The surface this binder covers on the ribonuclease VapC from Brevundimonas is built mostly from helices and the loops beside them. It mixes hydrophobic side chains with acidic and basic ones. The binder is a helical miniprotein of 90 residues.

Target sequence: MKWLLDTNAFSEPGRARPDAGFADWFERTDEADMVLSVVTIGEMDRGLALMAEGARKIRLEAINRGALQAFDGHILPIDLRTARLWGDLSARLKADGLNFGVPDEMIAATALQHGLTVVSRDRRPFDASGCRVLSPWSE

Starting binder sequence: PGYIFTEEEEEEFEEIVDELEEEAEEEGDEERRRKVRLLRFLIEILRRRRERAESGEESEEDEEEEREEGRLSNMKINWLIFWLLSQLLQ

Here is the predicted structure of the unmutated complex.
Amino acid sequence: MKWLLDTNAFSEPGRARPDAGFADWFERTDEADMVLSVVTIGEMDRGLALMAEGARKIRLEAINRGALQAFDGHILPIDLRTARLWGDLSARLKADGLNFGVPDEMIAATALQHGLTVVSRDRRPFDASGCRVLSPWSE
Amino acid sequence: PGYIFTEEEEEEFEEIVDELEEEAEEEGDEERRRKVRLLRFLIEILRRRRERAESGEESEEDEEEEREEGRLSNMKINWLIFWLLSQLLQ
Repeated sequence: MKWLLDTNAFSEPGRARPDAGFADWFERTDEADMVLSVVTIGEMDRGLALMAEGARKIRLEAINRGALQAFDGHILPIDLRTARLWGDLSARLKADGLNFGVPDEMIAATALQHGLTVVSRDRRPFDASGCRVLSPWSE
Repeated sequence: PGYIFTEEEEEEFEEIVDELEEEAEEEGDEERRRKVRLLRFLIEILRRRRERAESGEESEEDEEEEREEGRLSNMKINWLIFWLLSQLLQ
């Protein structure tokens, strides 16, 4: 395990295809080293839950479940150690006048707990949290 | 080797992708249309790989298609599908 990936890989509006720098990195990187946080899964599920009820929501949930099976064994939990790391981190950020929200701060705490590098387009929360950060996007 | 969708799941996914593309066209949202087309392409790669595995046969056409599809593993394709879905749901 080496890379903790944020959910916003294709966050650049107006682009016709994935960012070339990210795509090059993603193609060359050993997938055995890639992980997600349960927080990322929760954010996805929240997005689905906010959709209007109906056939579209049900079908998108099915697609999401299918894709998520590929991550079996690559999803890191929030446990007692994660929670304690987050508590300390949140207090340090608050002392500096910063608040990035519990989801991003939990991802940062997970990275610190396991010695992982956060892969994110927006490095600000993770830099401020003391994480190693990789941002392979060309812009 | 990562997940490959069943034939039934692929048919369901095609229907959803068609709906998403039509909606993006009606809204004039070019970026969403491009993301939906990429999603369709990734699902099609997994479909082709399932069919090749089931046939047990390889041809020059199959080898050329694999080179054109790139060197992405099934697991990485599923990662891209997850990320595209996360973008489309925001």

Every structure and binding outcome here is a computer prediction, not a measurement. Each variant is built on, and compared with, the best design so far, which we call the baseline. Mutations are always in the binder.

## Tryptophan 83

Is the Trp83Asn variant a weaker or stronger partner for the target? Stronger, the prediction says. The starting design cannot be placed on the target with any confidence, but this one can. Asn83, in the binder's fourth helix, hydrogen bonds to the backbone of target Phe10 and rests against Ser11. A small amide probably suits this stretch of backbone better than a bulky indole. The variant becomes the baseline.

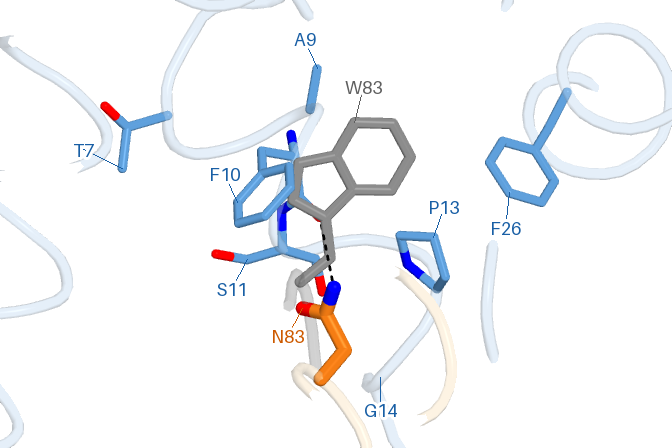
Trp83Asn near target Phe10 and Ser11, with the old side chain in gray, the new one in orange and target residues in blue. Here and below, any dashes link polar atoms that lie close in one sampled model; a bond that most other predictions lack is treated as absent in the text.

## Along the fourth helix

Before we order Met75Leu/Asn78Phe/Asn83Gly, does it help or hurt binding? It is predicted to be essentially neutral. Leu75 keeps methionine's contacts with target Glu31, Phe71 and His74, while Phe78 adds Ala67 to the Ala70 contact that asparagine makes. Gly83 gives up the hydrogen bond and only grazes the target. Gains and losses may be cancelling, and the baseline stays.

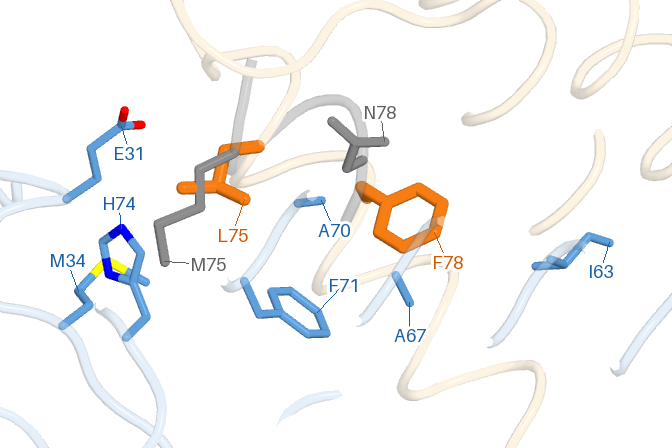
Met75Leu and Asn78Phe near target Glu31, Ala67, Ala70, Phe71 and His74.

## Positions 68, 75 and 78

How does Glu68Arg/Met75Leu/Asn78Phe affect the favourability of binding? The computed favourability rises sharply. Leu75 now reaches target Ala70 too, and Phe78 lies across Ala67, Ala70 and Phe71, a nonpolar patch that should welcome a ring more than an amide. Position 68, in the binder's third helix, has no lasting contact with either side chain.

Compared with the previous variant, this one keeps Asn83 and adds Arg68, so we cannot give any single mutation the credit. All three go into the new baseline.

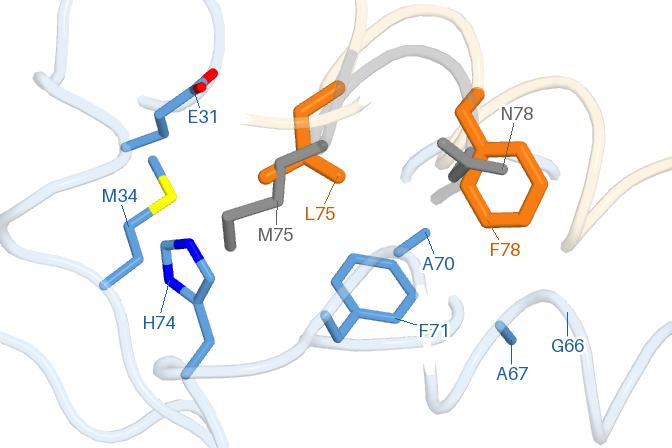
Met75Leu and Asn78Phe with target Glu31, Ala67, Ala70 and Phe71.

## Positions 16, 82 and 89

What does Ile16Glu/Phe82Val/Leu89Val do to recognition of the target? Modelled recognition suffers badly. In the binder's first helix, Glu16 trades isoleucine's contact with target Ile63 for salt bridges to Arg56 and Arg59. In the fourth, Val89 keeps Leu60 and adds Met51 and Arg56. But where Phe82 meets target Phe10, Met44, Ile63, Asn64 and Ala67, valine reaches only Ala67. That lost packing is a plausible cause, and the salt bridges do not rescue the variant. We keep the baseline.

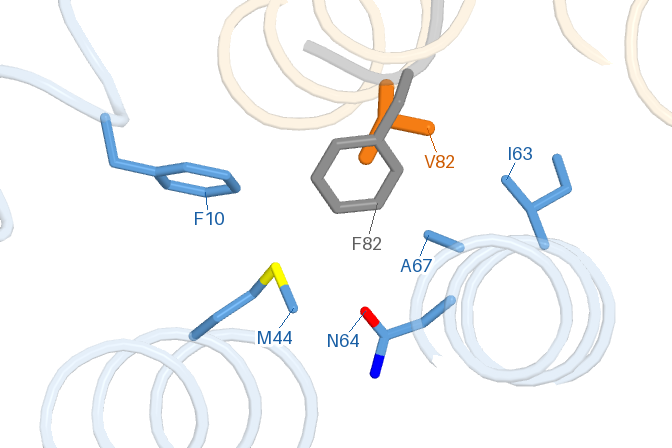
Phe82Val among target Phe10, Met44, Ile63, Asn64 and Ala67.

## Lysine 76

How does Lys76Ala fare against the target compared with the baseline? It is predicted to fare much worse, and no reliable binding mode emerges. Lys76, in the binder's fourth helix, lies against target Phe26 and hydrogen bonds to the backbone of Phe26, Glu27 and Thr29, where a helix runs into a loop. A lysine amine suits the exposed carbonyls at a helix end. Alanine has neither the reach nor the donor, so an anchor is probably lost. Lys76 stays.

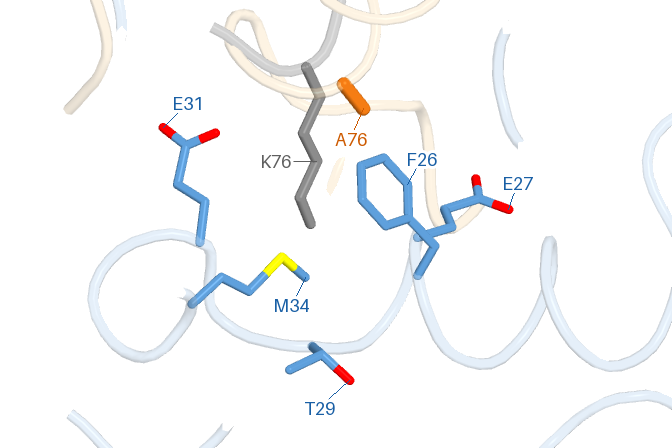
Lys76Ala beside target Phe26, Glu27 and Thr29.

## Leucine 72

Does Leu72Ile make a weaker or stronger partner? Far weaker, according to the prediction. Leu72 sits in the binder loop before the fourth helix and touches target Glu27, whereas isoleucine makes no persistent contact. So small a change in contacts does not readily explain so large a drop. The mutation is discarded.

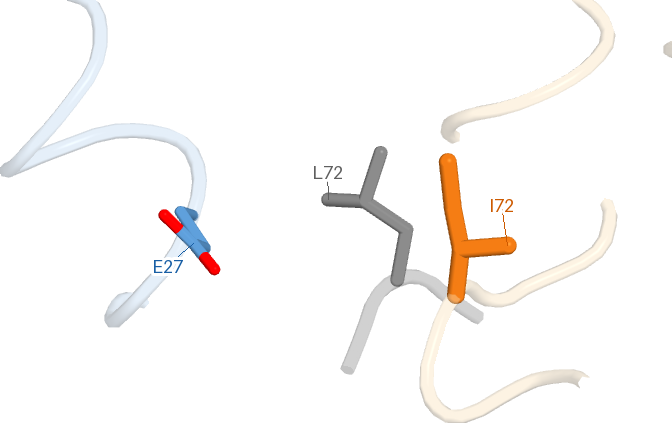
Leu72Ile next to target Glu27.

## Methionine at 82

Would Phe82Met help or hurt binding? Predicted binding suffers heavily. Methionine keeps target Met44 and Ala67 and picks up Phe71, but lets go of Phe10, Ile63 and Asn64. The binder's Phe78 also loses its hold on Phe71. Being hydrophobic seems not to be enough here, as a flexible chain may fill this pocket less well than a flat ring. The baseline is unchanged.

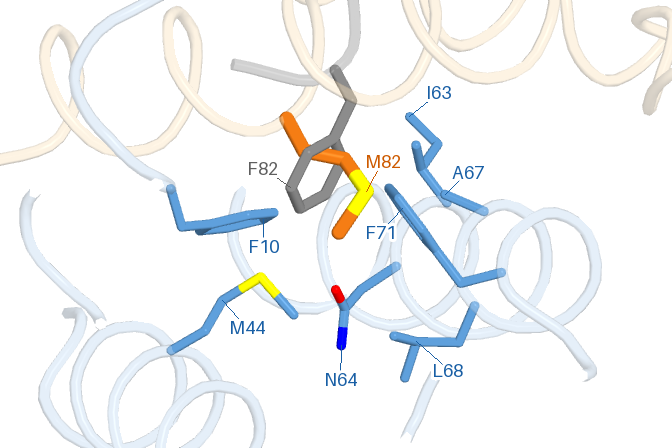
Phe82Met among target Phe10, Met44, Ile63, Asn64, Ala67 and Phe71.

## Lysine at 75

How does the favourability of binding respond to Leu75Lys? It falls steeply in the model. Lysine still touches target Glu31 and Ala70, but forms no salt bridge with the glutamate and loses Phe71 and His74. The binder's Phe78 slips off Phe71 as well. Despite the acid nearby, the position appears to need a nonpolar side chain that covers those rings. We keep Leu75.

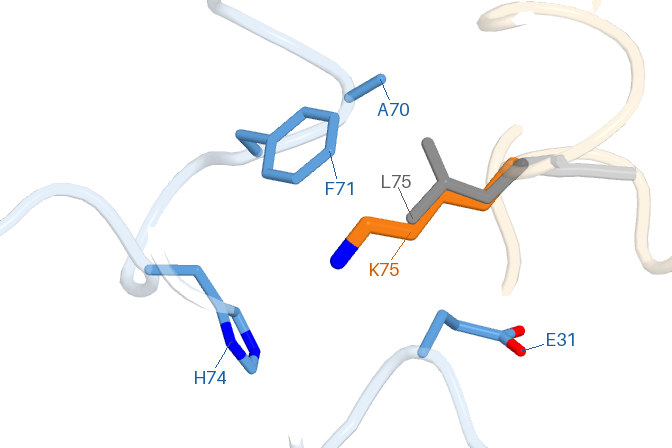
Leu75Lys near target Glu31, Ala70, Phe71 and His74.

## Leucine at 78

How well does the binder recognise its target with Phe78Leu? Much less well, the prediction suggests. Phenylalanine spans target Ala67, Ala70 and Phe71, while leucine just brushes Ala70. Alanines leave a shallow surface, and a broad ring is probably needed to cover it and still reach Phe71. This single mutation supports a role for Phe78 in the earlier gain, and the ring stays.

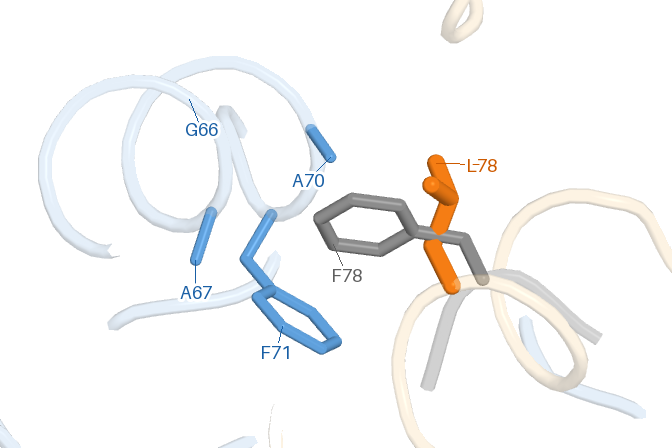
Phe78Leu facing target Ala67, Ala70 and Phe71.

## Positions 3, 20 and 31

How does Tyr3Leu/Leu20Met/Glu31Pro compare with the baseline? It is computed to fare far worse, with no dependable placement on the target. In the baseline, the binder's Tyr3, in its opening loop, touches target Ala70. Leu20, in the first helix, skims Arg56, and Glu31, in the second, meets Ala16. Proline could disrupt that second helix, but the three effects cannot be separated. None is carried forward.

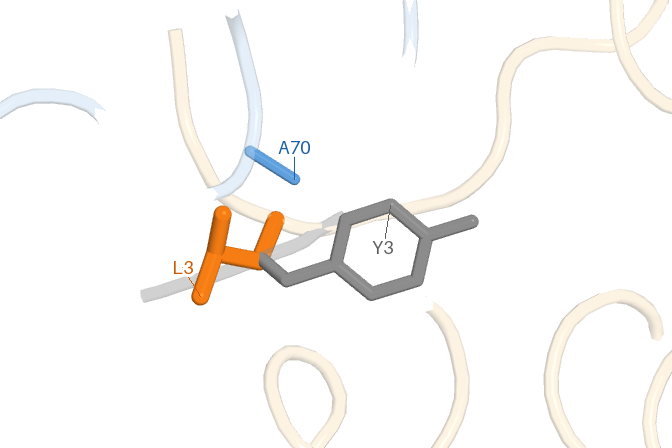
Tyr3Leu beside target Ala70.

## Valine at 82

Is Phe82Val on its own a weaker or stronger partner? Much weaker, by prediction. Valine touches target Ile63 and Ala67 but no longer Phe10, Met44 or Asn64, and the binder's Phe78 again loses Phe71. A short, branched side chain probably leaves the pocket underfilled. This mutation could account for the earlier drop with Ile16Glu/Phe82Val/Leu89Val, so the effect of the other two remains open. The baseline holds.

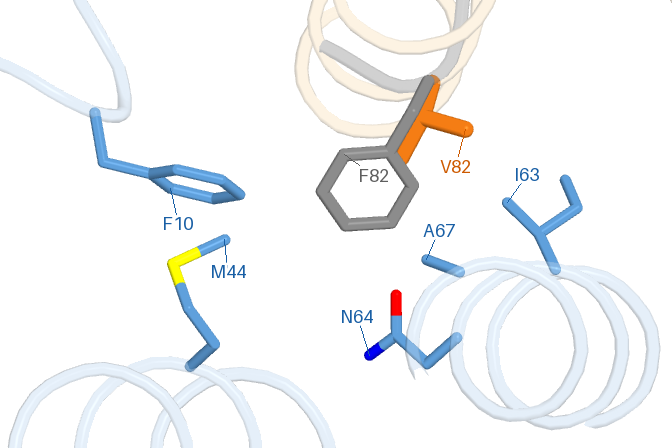
Phe82Val with target Phe10, Met44, Ile63, Asn64 and Ala67.

## Histidine at 82

Should we expect Phe82His to help or hurt binding? It is predicted to help. Histidine keeps target Phe10, Ile63 and Ala67, gives up Met44, and turns the contact with Asn64 into a hydrogen bond. Elsewhere, the binder's Phe13 gains Ile63 and Gln90 gains Met51, while Leu88 loses a backbone hydrogen bond to Arg56.

The likely lesson is that this pocket favors a flat ring, which methionine and valine lack, and better still one that can pair with Asn64. His82 joins the baseline.

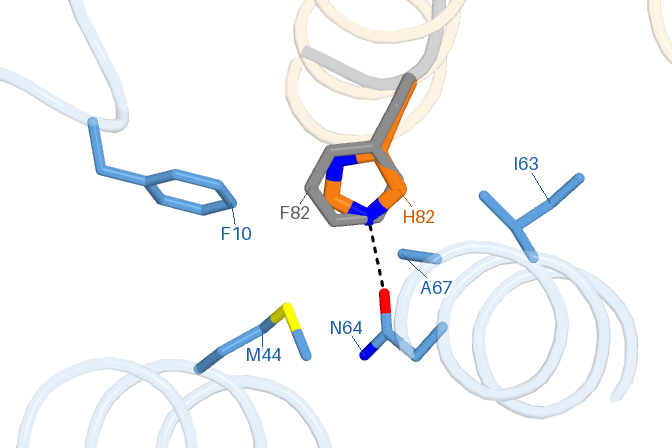
Phe82His among target Phe10, Met44, Ile63, Asn64 and Ala67.

## Positions 15, 72 and 80

What happens to the favourability of binding with Glu15Asn/Leu72Ile/Leu80Gln? It is about the same in the model. Asn15, in the binder's first helix, loses glutamate's salt bridge to target Arg59, and Ile72 only grazes Glu27. Gln80, in the fourth helix, keeps leucine's contact with Pro13 and adds Gly14.

Leu72Ile was costly alone on an earlier baseline, so its effect seems to depend on context, in a way the contacts do not explain. The baseline stays.

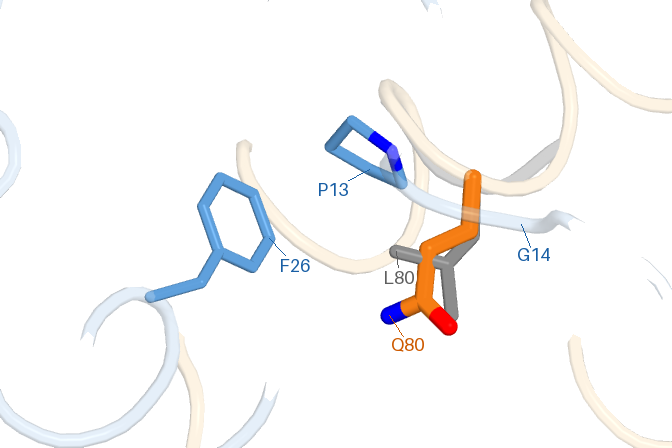
Leu80Gln near target Pro13 and Gly14.

## Positions 15, 83 and 89

What is the effect of Glu15Asp/Asn83Asp/Leu89Tyr on recognition? Predicted recognition deteriorates greatly, and the complex can no longer be modelled with confidence. In the baseline, Glu15 pairs with target Arg59, Leu89 nestles against Arg56, Arg59 and Leu60, and Asn83 hydrogen bonds to the backbone of Phe10 and Pro13. Aspartate cannot donate hydrogen bonds to carbonyls and would put a negative charge beside them. That makes it a suspect, though the shorter Asp15 or bulkier Tyr89 could contribute. All three are dropped.

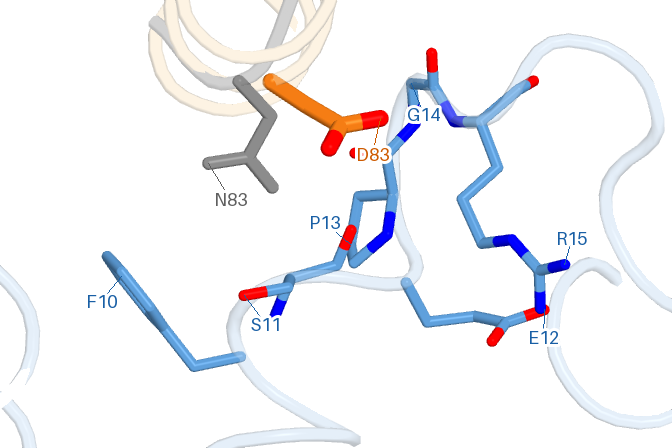
Asn83Asp, with the variant overlaid on the earlier design's pose, near target Phe10, Ser11 and Pro13.

## Positions 76, 85 and 87

How does Lys76Tyr/Leu85Trp/Gln87Tyr fare against the target? Far worse than the baseline in the prediction, with no trustworthy arrangement of the two proteins. Large aromatics replace three fourth-helix residues: Lys76 with its backbone hydrogen bonds, Leu85 against target Ile63, and Gln87, which hydrogen bonds to the backbone of Gly14. Given the Lys76Ala result, losing the lysine may be enough, although crowding is also possible. We keep the baseline.

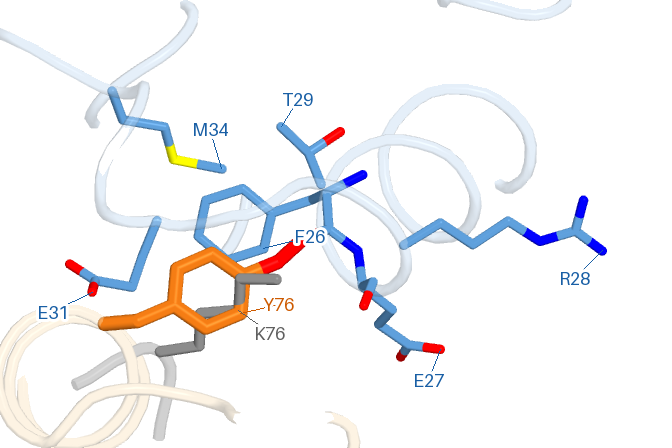
Lys76Tyr beside target Phe26, Glu27 and Thr29.

## Proline 1

Does Pro1Lys give a weaker or stronger partner? Neither, as far as the prediction can tell. The binder's first residue makes no regular contact with the target as proline or as lysine, which fits the neutral result. The mutation is not kept.

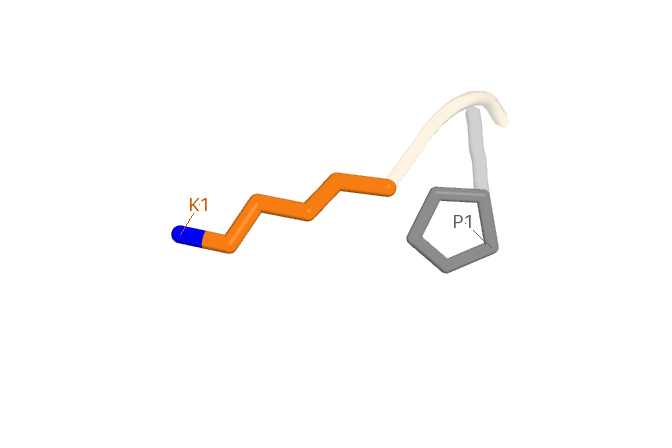
Pro1Lys, with no target residue close enough to be drawn.

## What the target wants

The best design overall is the Phe82His variant, which carries Glu68Arg/Met75Leu/Asn78Phe/Phe82His/Trp83Asn relative to the start. It is predicted to bind far better than the starting design, with a confidently modelled interface.

Final binder sequence: PGYIFTEEEEEEFEEIVDELEEEAEEEGDEERRRKVRLLRFLIEILRRRRERAESGEESEEDEEEERREGRLSNLKIFWLIHNLLSQLLQ

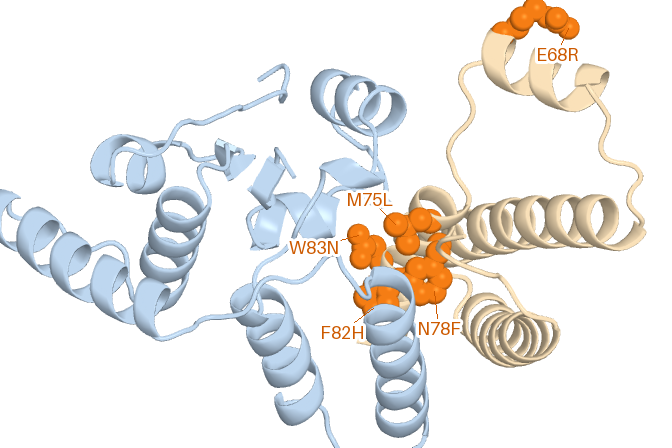
The whole final complex, with the target in pale blue, the binder in pale orange and side chains that differ from the start as orange spheres.

The predictions favor an interface carried by the binder's fourth helix. Position 75 wants a nonpolar side chain such as leucine against target Phe71 and His74. Position 78 wants a broad ring over Ala67, Ala70 and Phe71. Position 82 wants a flat ring too, with histidine the best of those tried, probably because it also hydrogen bonds to Asn64. Trp79 nestles among target Leu5, Phe10, Pro13, Phe26, Met34, Leu36 and Phe71 and looks central, though no variant tests it.

Around this core, the predictions favor hydrogen bond donors facing the target's backbone: Lys76 at Phe26, Glu27 and Thr29, and Asn83 at Phe10 and Pro13. The binder's first helix offers acidic residues to target Arg56 and Arg59, but the evidence for them is thinner, since one variant loses the Glu15 salt bridge at no net predicted cost.

The predictions argue against removing Lys76, putting lysine at 75, replacing the rings at 78 or 82 with non-aromatic side chains, and returning to tryptophan at 83. Leu72 is safest left alone. Aspartate at 83 and proline in the second helix also deserve caution, although each was tried only alongside other mutations.